Engineer: The target is a bacterial enzyme, 2-dehydro-3-deoxy-phosphogluconate aldolase, with this sequence: MSKTHLFEQVAAKKIIPVVKLDRVSDAKPLGEALCKGGLPVAEVTFRTEAAEESIRIMRKEFPEMMVGAGTVLNVEQARRALDAGATFLVAPGFCRSVVEFAIDNHLPVFPGTCTPSEAMAAMEYNLSVVKFFPALQYGGLGTIKALAAPFPSLKFMPTGGINASNVLEFLAFDKVIACGGSWMVKDSLINEGNFEEIARLTAEAVTLVSR

The starting design is a 94-residue minibinder: SLLGKMEELIERMEEVIERAKKELKKGNPGIDLDDMMEVIEDYIDVIEEEGDNGEDDEEVREMREEMIKLFRELMELLEEINELKEKLKKKKSQ

Computed backbone of the complex, before any changes:
Amino acid sequence: MSKTHLFEQVAAKKIIPVVKLDRVSDAKPLGEALCKGGLPVAEVTFRTEAAEESIRIMRKEFPEMMVGAGTVLNVEQARRALDAGATFLVAPGFCRSVVEFAIDNHLPVFPGTCTPSEAMAAMEYNLSVVKFFPALQYGGLGTIKALAAPFPSLKFMPTGGINASNVLEFLAFDKVIACGGSWMVKDSLINEGNFEEIARLTAEAVTLVSR
Amino acid sequence: SLLGKMEELIERMEEVIERAKKELKKGNPGIDLDDMMEVIEDYIDVIEEEGDNGEDDEEVREMREEMIKLFRELMELLEEINELKEKLKKKKSQ
Repeated sequence: MSKTHLFEQVAAKKIIPVVKLDRVSDAKPLGEALCKGGLPVAEVTFRTEAAEESIRIMRKEFPEMMVGAGTVLNVEQARRALDAGATFLVAPGFCRSVVEFAIDNHLPVFPGTCTPSEAMAAMEYNLSVVKFFPALQYGGLGTIKALAAPFPSLKFMPTGGINASNVLEFLAFDKVIACGGSWMVKDSLINEGNFEEIARLTAEAVTLVSR
Repeated sequence: SLLGKMEELIERMEEVIERAKKELKKGNPGIDLDDMMEVIEDYIDVIEEEGDNGEDDEEVREMREEMIKLFRELMELLEEINELKEKLKKKKSQ
């Protein structure tokens, strides 16, 4: 998937569900629930052993779904994500080796970026879209606006503390192309097998950010 | 408690950072990443729990700032370790 095409699809969807999967067996029903809810996008965090195989399953079963790897901390994890078919990489901070790996493999990457120094590093690599994480703890939209002013070519994906009550506020700023959030895919819903509720919350979120 | 979790995490982050710095100074290619990755994972869990609670008292803000500072230091050390490991990998393949 080309970088420009991915950015257009991310901007169109406006929400990236951030998912923690404890069991590979949940990958298919979760992907189905997200697609049924109208949000065929997932960032699957590498914080669990199930991440790599779950990405592979979602990509195979739902080939139009954007499935990225989250919490990528080193090149070995980045390579595993790439080999599993991840369509993008996300790091919680700015990790140069992961960014370089992604660029070398033509894979979109969204490093965590909250300071002017990190924004300058992103521009050094010619990145145009970055994660703003942890969003609320770093001052939320106010900090994003302040950071965006000296770096007009950057756009942001705030993640951390984003939910149904505040997502529209972030999306109203033209430098915010999408938000990361977990409220429709909470661990408890997945682990209890409550995929009907996940589909309902997903559809609700899509309606909220549409129109 | 959230404050208790933050205090314990700060202490663990400081210990892991100190150990990693000492091992990097020695040029030790066998630096154990498991402890660093575990602490990073715990940081992400705690920071997300804090964001869900929405509390904003001064003590929480001070600990949040310290955790974020330590996390950034860990990410820099992780990058140094990754670079060292890739360098040694190239030597072995020659």

What site does it cover?

Analyst: Mostly loops. The binder's second and third helices lie across the target's nonpolar Leu73, Pro92, Phe133 and Pro134, and reach its polar Arg47, Arg96, Glu118 and Gln137. All structures and binding effects here are computed predictions, not laboratory measurements.

Engineer: The first trial changes binder glutamate 50 to valine. What happens?

Analyst: It is predicted to diminish binding. Glu50 hydrogen-bonds to target Gln137, while valine has no polar side-chain group and finds no lasting partner. Contacts gained elsewhere apparently do not compensate, so the start remains the working design.

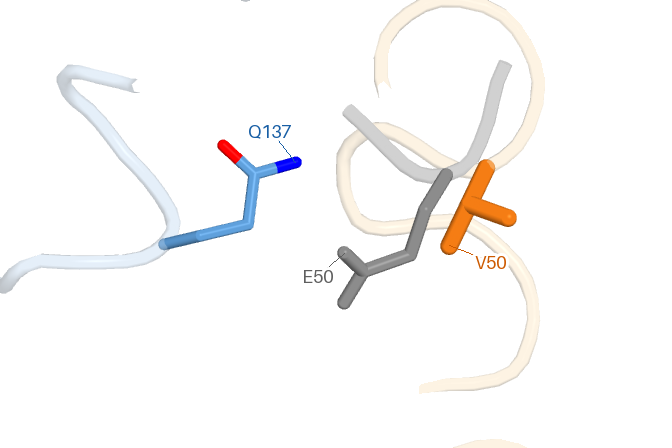
Glutamate 50 to valine, with the old side chain gray, the new one orange and target Gln137 blue. In every panel, a dashed line is a polar contact in that particular model; some don't hold up in repeat predictions, and the text doesn't count them.

Engineer: What about isoleucine 47 to leucine with glycine 51 to asparagine?

Analyst: The pair is predicted to diminish binding sharply and is dropped. Ile47 rests against target Pro134 and Gln137, and Gly51 grazes target Leu136 and Gln137. The variant cannot be placed reliably, so crowding is only a guess, and neither mutation can be singled out.

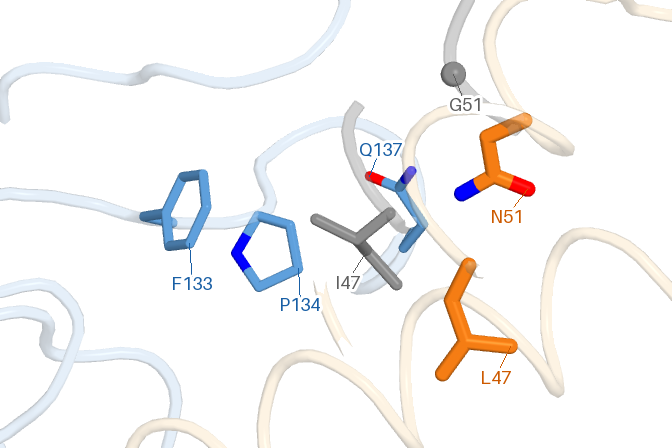
Isoleucine 47 to leucine and glycine 51 to asparagine, overlaid on the earlier pose beside target Phe133, Pro134 and Gln137.

Engineer: And tyrosine 43 to phenylalanine?

Analyst: This mutation is predicted to boost binding and enters the working design. Tyr43 only brushes target Pro134, whereas Phe43 settles against both Pro134 and Phe133. Removing the hydroxyl probably suits the ring to this nonpolar patch.

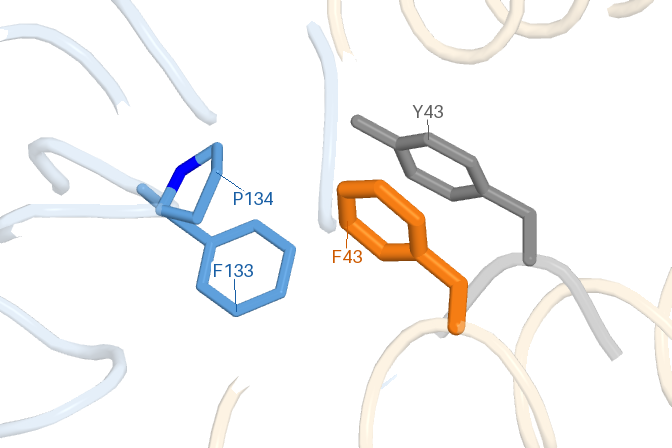
Tyrosine 43 to phenylalanine beside target Phe133 and Pro134.

Engineer: How does phenylalanine 71 to histidine fare?

Analyst: It is predicted to diminish binding greatly, so Phe71 stays. Its ring lies against target Pro92 and Phe133, and histidine trades that packing for a hydrogen bond to the Pro92 backbone. Nonpolar contact seems worth more here than the polar bond.

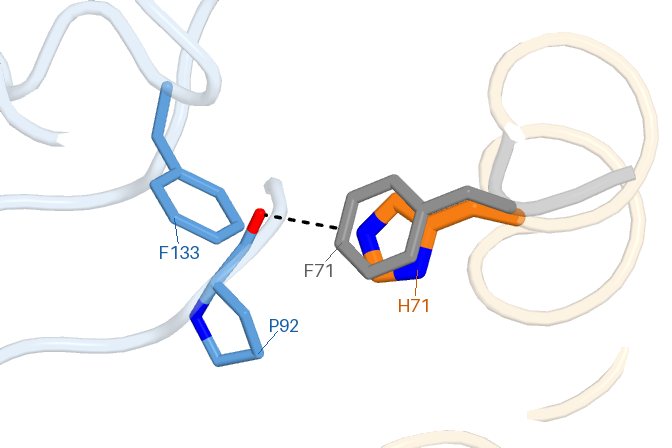
Phenylalanine 71 to histidine beside target Pro92 and Phe133.

Engineer: What comes of leucine 33 to phenylalanine with arginine 72 to lysine?

Analyst: Together they are predicted to diminish binding, and neither is kept. Leu33 skims target Asn74, while Phe33 meets target Leu73 and Gln77. In the working design, Arg72 touches and hydrogen-bonds to target Tyr138; Lys72 instead forms a salt bridge with target Glu118. Either change could be responsible.

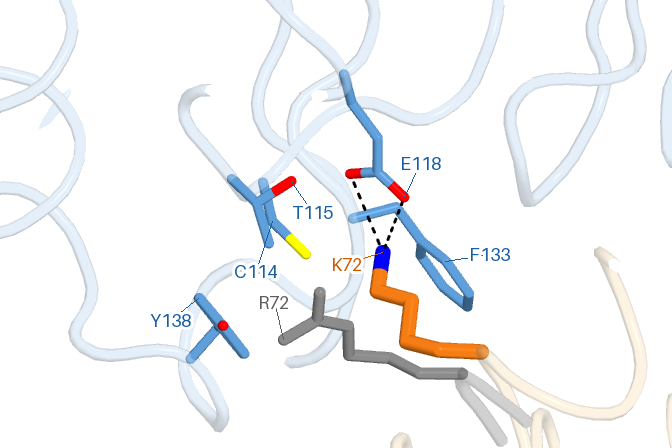
Arginine 72 to lysine, with target residues including Glu118 and Tyr138.

Engineer: Suppose arginine 72 to lysine comes with isoleucine 47 to aspartate.

Analyst: That is predicted to diminish binding severely and is discarded. Asp47 hydrogen-bonds to target Gln137 but gives up isoleucine's packing against target Pro134, Gln137 and Gly160, while Lys72 hardly reaches target Tyr138. Putting a charge beside a nonpolar patch is plausibly costly, though the trial does not isolate it.

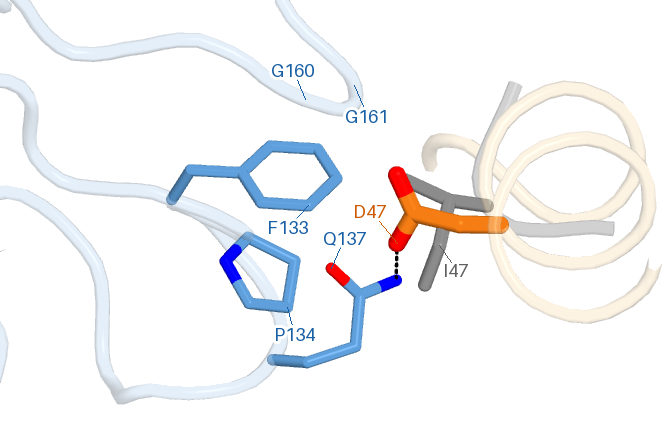
Isoleucine 47 to aspartate near target Phe133, Pro134, Gln137 and Gly160.

Engineer: The next trial combines isoleucine 40 to glutamine, phenylalanine 43 to tyrosine, glutamate 50 to arginine and leucine 78 to phenylalanine. The result?

Analyst: The set is predicted to diminish binding greatly and is left behind. It alters the contacts of Ile40 and Leu78 with target Leu73, Phe43 with target Phe133 and Pro134, and Glu50 with target Gln137. No trustworthy arrangement of the complex emerges to show which matters most.

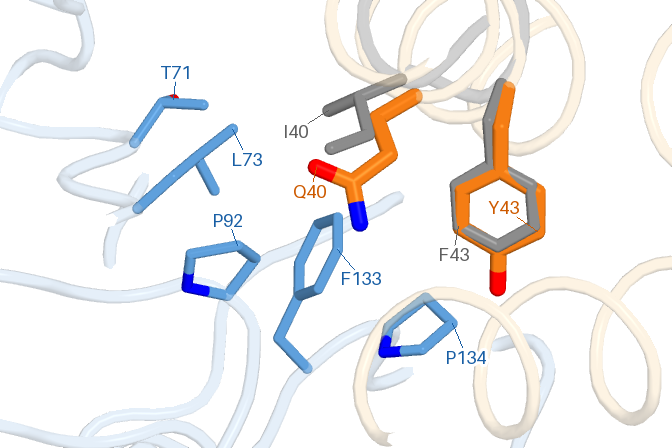
Isoleucine 40 to glutamine and phenylalanine 43 to tyrosine, overlaid on the earlier pose near target Leu73, Phe133 and Pro134.

Engineer: And isoleucine 40 to alanine with phenylalanine 43 to arginine?

Analyst: These are also predicted to diminish binding sharply, and both are dropped. The variant's position is uncertain, so its contacts are unknown. Alanine may be too short to cover target Leu73, and arginine may be ill-suited to the target's nonpolar Phe133 and Pro134.

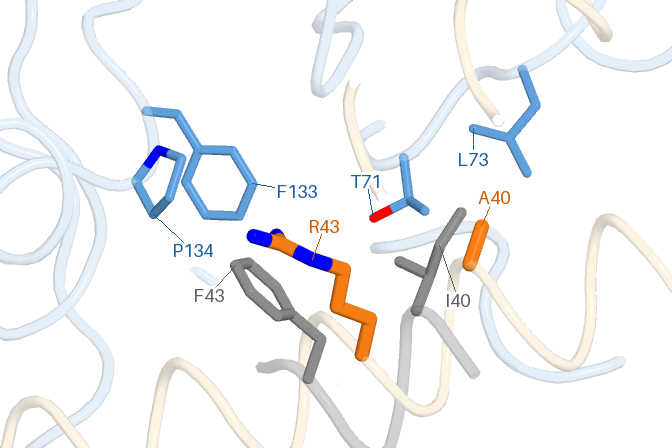
Phenylalanine 43 to arginine and isoleucine 40 to alanine near target Thr71, Leu73, Phe133 and Pro134.

Engineer: What about leucine 33 to phenylalanine with arginine 72 to tyrosine?

Analyst: The combination is predicted to diminish binding, leaving the working design unchanged. Phe33 makes fuller contact with target Asn74. Tyr72 leaves target Tyr138 to touch target Cys114 and hydrogen-bond to the Phe133 backbone, and binder Glu41 loses its salt bridge to target Lys20. Both Phe33 trials also alter position 72, so the effects remain entangled.

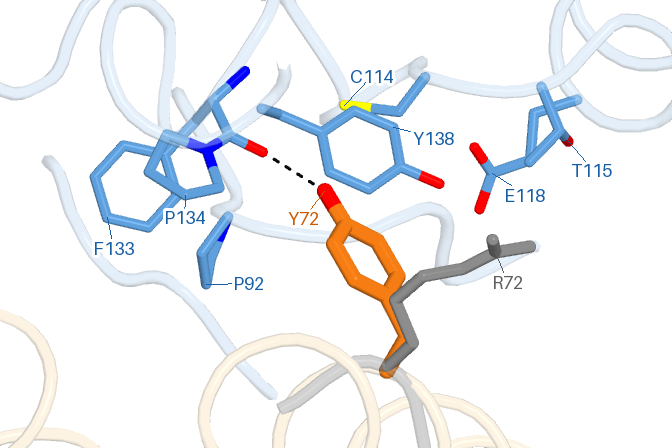
Arginine 72 to tyrosine, with target residues including Cys114, Phe133 and Tyr138.

Engineer: How do methionine 75 to histidine and asparagine 82 to isoleucine do?

Analyst: They are predicted to diminish binding by a wide margin and are not kept. Met75 lies against target Pro92 and Gly93, while His75 shifts to Gly93 and Phe94. Ile82 still touches target Asn74 but loses asparagine's contact with target Cys95 and its hydrogen bond to the Leu73 backbone. Lost packing and the lost bond may both contribute.

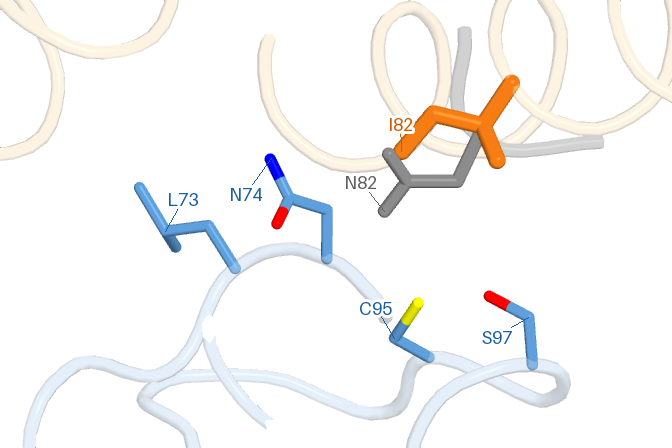
Asparagine 82 to isoleucine near target Leu73, Asn74, Cys95 and Ser97.

Engineer: What follows from aspartate 45 to glutamate with glutamate 50 to valine?

Analyst: This pair is predicted to diminish binding and is set aside. The longer Glu45 gains a salt bridge to target Lys20, though it remains near the like-charged target Asp187. Val50 again forfeits the hydrogen bond to target Gln137, a likely cost given the first trial.

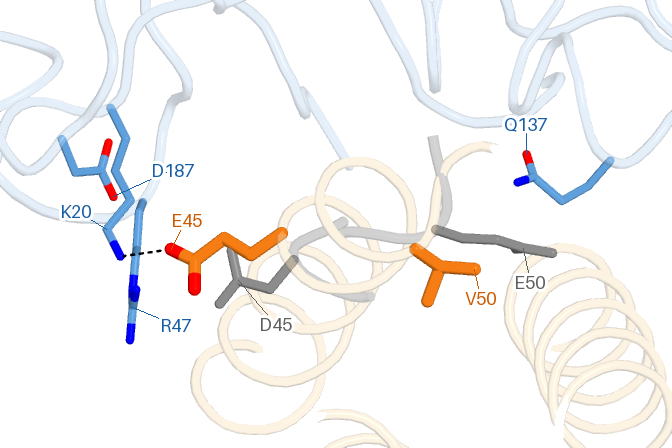
Aspartate 45 to glutamate and glutamate 50 to valine, with target Lys20, Arg47, Gln137 and Asp187.

Engineer: And methionine 37 to serine?

Analyst: Predicted binding is about unchanged, and Met37 stays. Methionine touches target Phe46, Arg47, Thr71 and Leu73, while serine only grazes Leu73. The bridge from binder Glu41 to target Lys20 also goes. The contacts do not explain why this costs so little.

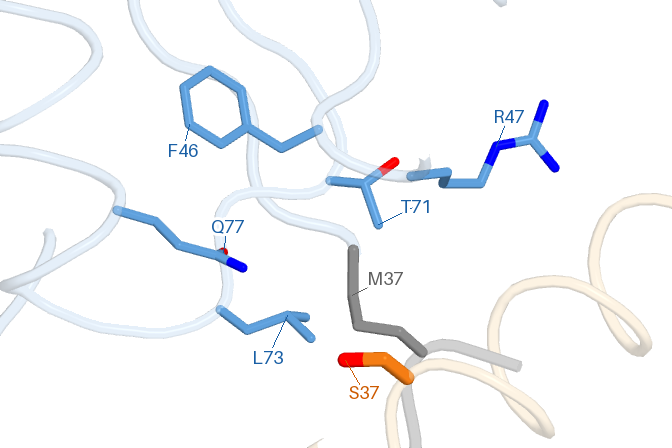
Methionine 37 to serine near target Phe46, Arg47, Thr71 and Leu73.

Engineer: What about glycine 51 to tryptophan with arginine 72 to histidine?

Analyst: They are predicted to diminish binding, so neither carries forward. Trp51 turns glancing contacts with target Leu136 and Gly161 into packing, but His72 loses the hydrogen bond to target Tyr138. Binder Ile47 also parts from target Pro134 and Gly160, and binder Asp52 from target Lys186. The bulky ring may displace its neighbors, though histidine could share the blame.

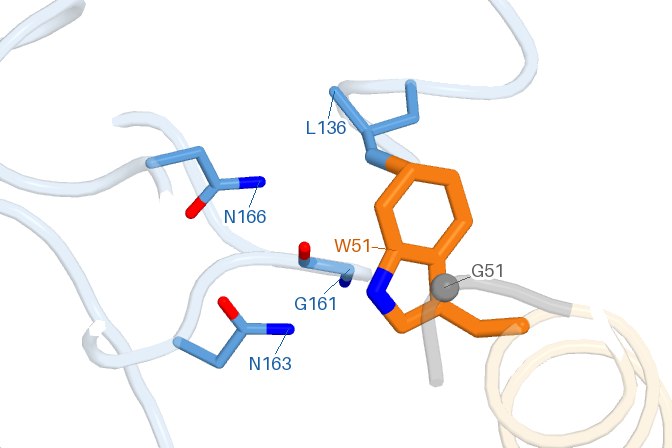
Glycine 51 to tryptophan near target Leu136, Gly161, Asn163 and Asn166.

Engineer: How about glutamate 79 to aspartate with glutamate 83 to tyrosine?

Analyst: These mutations are predicted to boost binding, and both join the working design. The shorter Asp79 keeps the salt bridge to target Arg96, adds a hydrogen bond to its backbone, and nestles against it and Cys95. Tyr83 lies against Arg96, which Glu83 scarcely reaches. Elsewhere, binder Asp45 and Glu48 gain salt bridges to target Lys20 and Arg47, respectively, while some contacts lapse, including binder Phe43 with target Pro134. A closer fit around Arg96 plausibly helps, but the credit belongs to the pair.

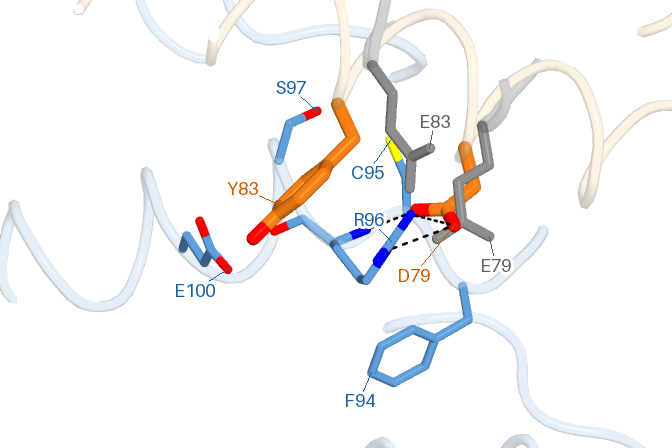
Glutamate 79 to aspartate and glutamate 83 to tyrosine near target Cys95, Arg96 and Glu100.

Engineer: Then what does aspartate 79 to threonine do?

Analyst: It is predicted to diminish binding, so Asp79 remains. Threonine touches target Cys95 and hydrogen-bonds to the backbone of target Phe94, but loses every link to Arg96. This suggests the position benefits from a negative charge facing that arginine.

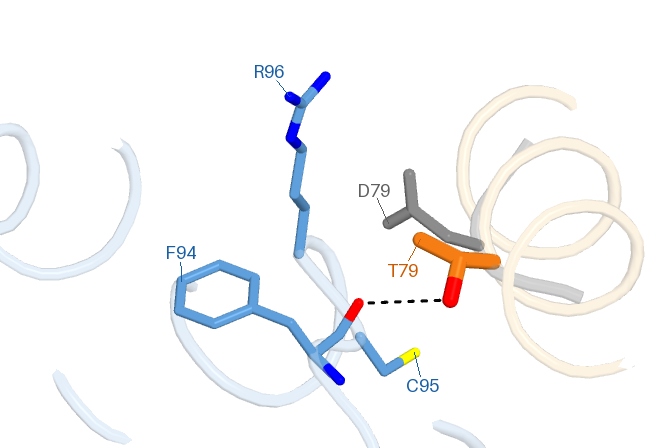
Aspartate 79 to threonine beside target Phe94, Cys95 and Arg96.

Engineer: Another trial combines glutamate 41 to isoleucine, aspartate 45 to glutamate, glycine 51 to serine and arginine 64 to methionine. The result?

Analyst: The group is predicted to boost binding, and all four enter the working design. Ser51 adds hydrogen bonds to target Gln137 and the backbone of target Gly161. The others keep their target partners: Ile41 touches Arg47, Glu45 bridges Lys20 and Arg47, and Met64 touches Gln137. Binder Ile47 and Arg72 lose hydrogen bonds. Serine's new bonds and the nonpolar replacements may both help, but no mutation is isolated.

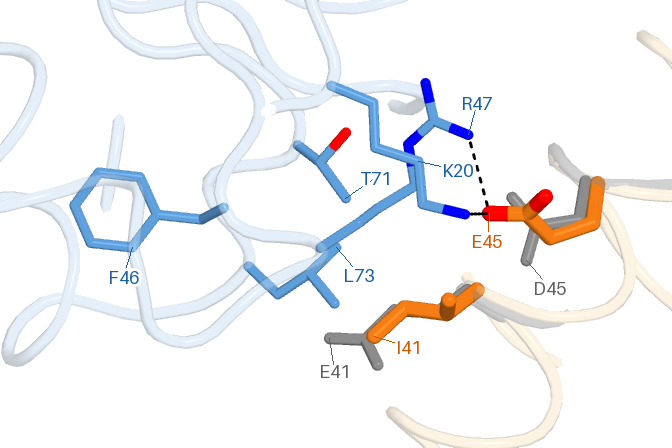
Aspartate 45 to glutamate and glutamate 41 to isoleucine, with target residues including Lys20 and Arg47.

Engineer: And isoleucine 47 to valine, arginine 72 to proline, tyrosine 83 to glutamate and lysine 87 to glutamate?

Analyst: They are predicted to leave binding about the same and are not adopted. Val47 retains target Phe133 and Pro134 but loses Gln137. Pro72 gives up target Glu118 and Tyr138. Glu83 still touches target Arg96 and bonds to the Ser97 backbone, although near the like-charged Glu100. Binder position 87 has no stable contact either way. Since proline also tends to disrupt helices, this tolerance is hard to explain.

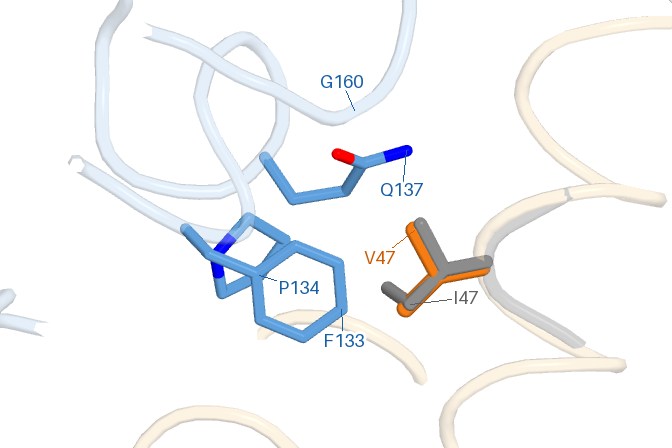
Isoleucine 47 to valine near target Phe133, Pro134, Gln137 and Gly160.

Engineer: Which design is best overall?

Analyst: The working design carrying Ile41, Phe43, Glu45, Ser51, Met64, Asp79 and Tyr83. Together these are predicted to boost binding greatly over the start, with a confidently modelled interface. Its sequence is: SLLGKMEELIERMEEVIERAKKELKKGNPGIDLDDMMEVIIDFIEVIEEESDNGEDDEEVREMMEEMIKLFRELMELLDEINYLKEKLKKKKSQ

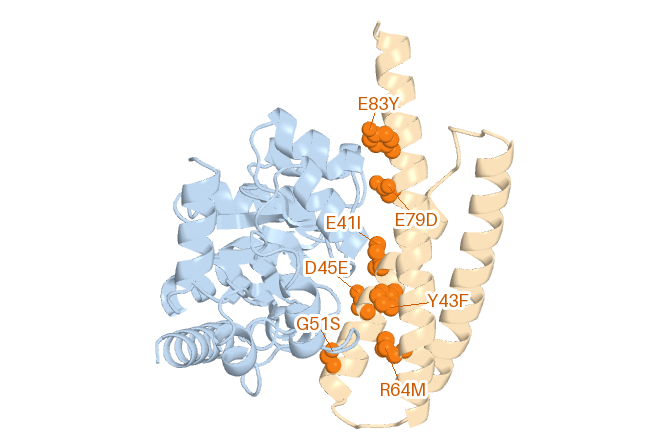
The whole final complex, with the target pale blue, the binder pale orange and side chains that differ from the start as orange spheres.

Engineer: So what does this target want from a binder?

Analyst: The predictions favor a nonpolar center, with binder Ile44, Ile47, Ile68, Phe71 and Met75 covering target Pro92, Phe133 and Pro134, and binder Ile40 and Leu78 covering target Leu73. Phe71 has the most direct support. Phenylalanine is also preferred to tyrosine at 43, although it is not among the final contacts.

Around that center, they favor matched polar partners: binder Glu50 and the small Ser51 for target Gln137, acids at 45 and 48 for the target's Lys20 and Arg47 patch, Asn82 for the target's Leu73 backbone, and Asp79 with Tyr83 for target Arg96. Binder position 37 tolerates serine, and Arg72 appears dispensable in at least one combination.

They disfavor histidine at 71, valine at 50 and threonine at 79. On the weaker evidence of combined mutations, they also argue against charges at 43 or 47, a small or polar residue at 40, and bulk at 51.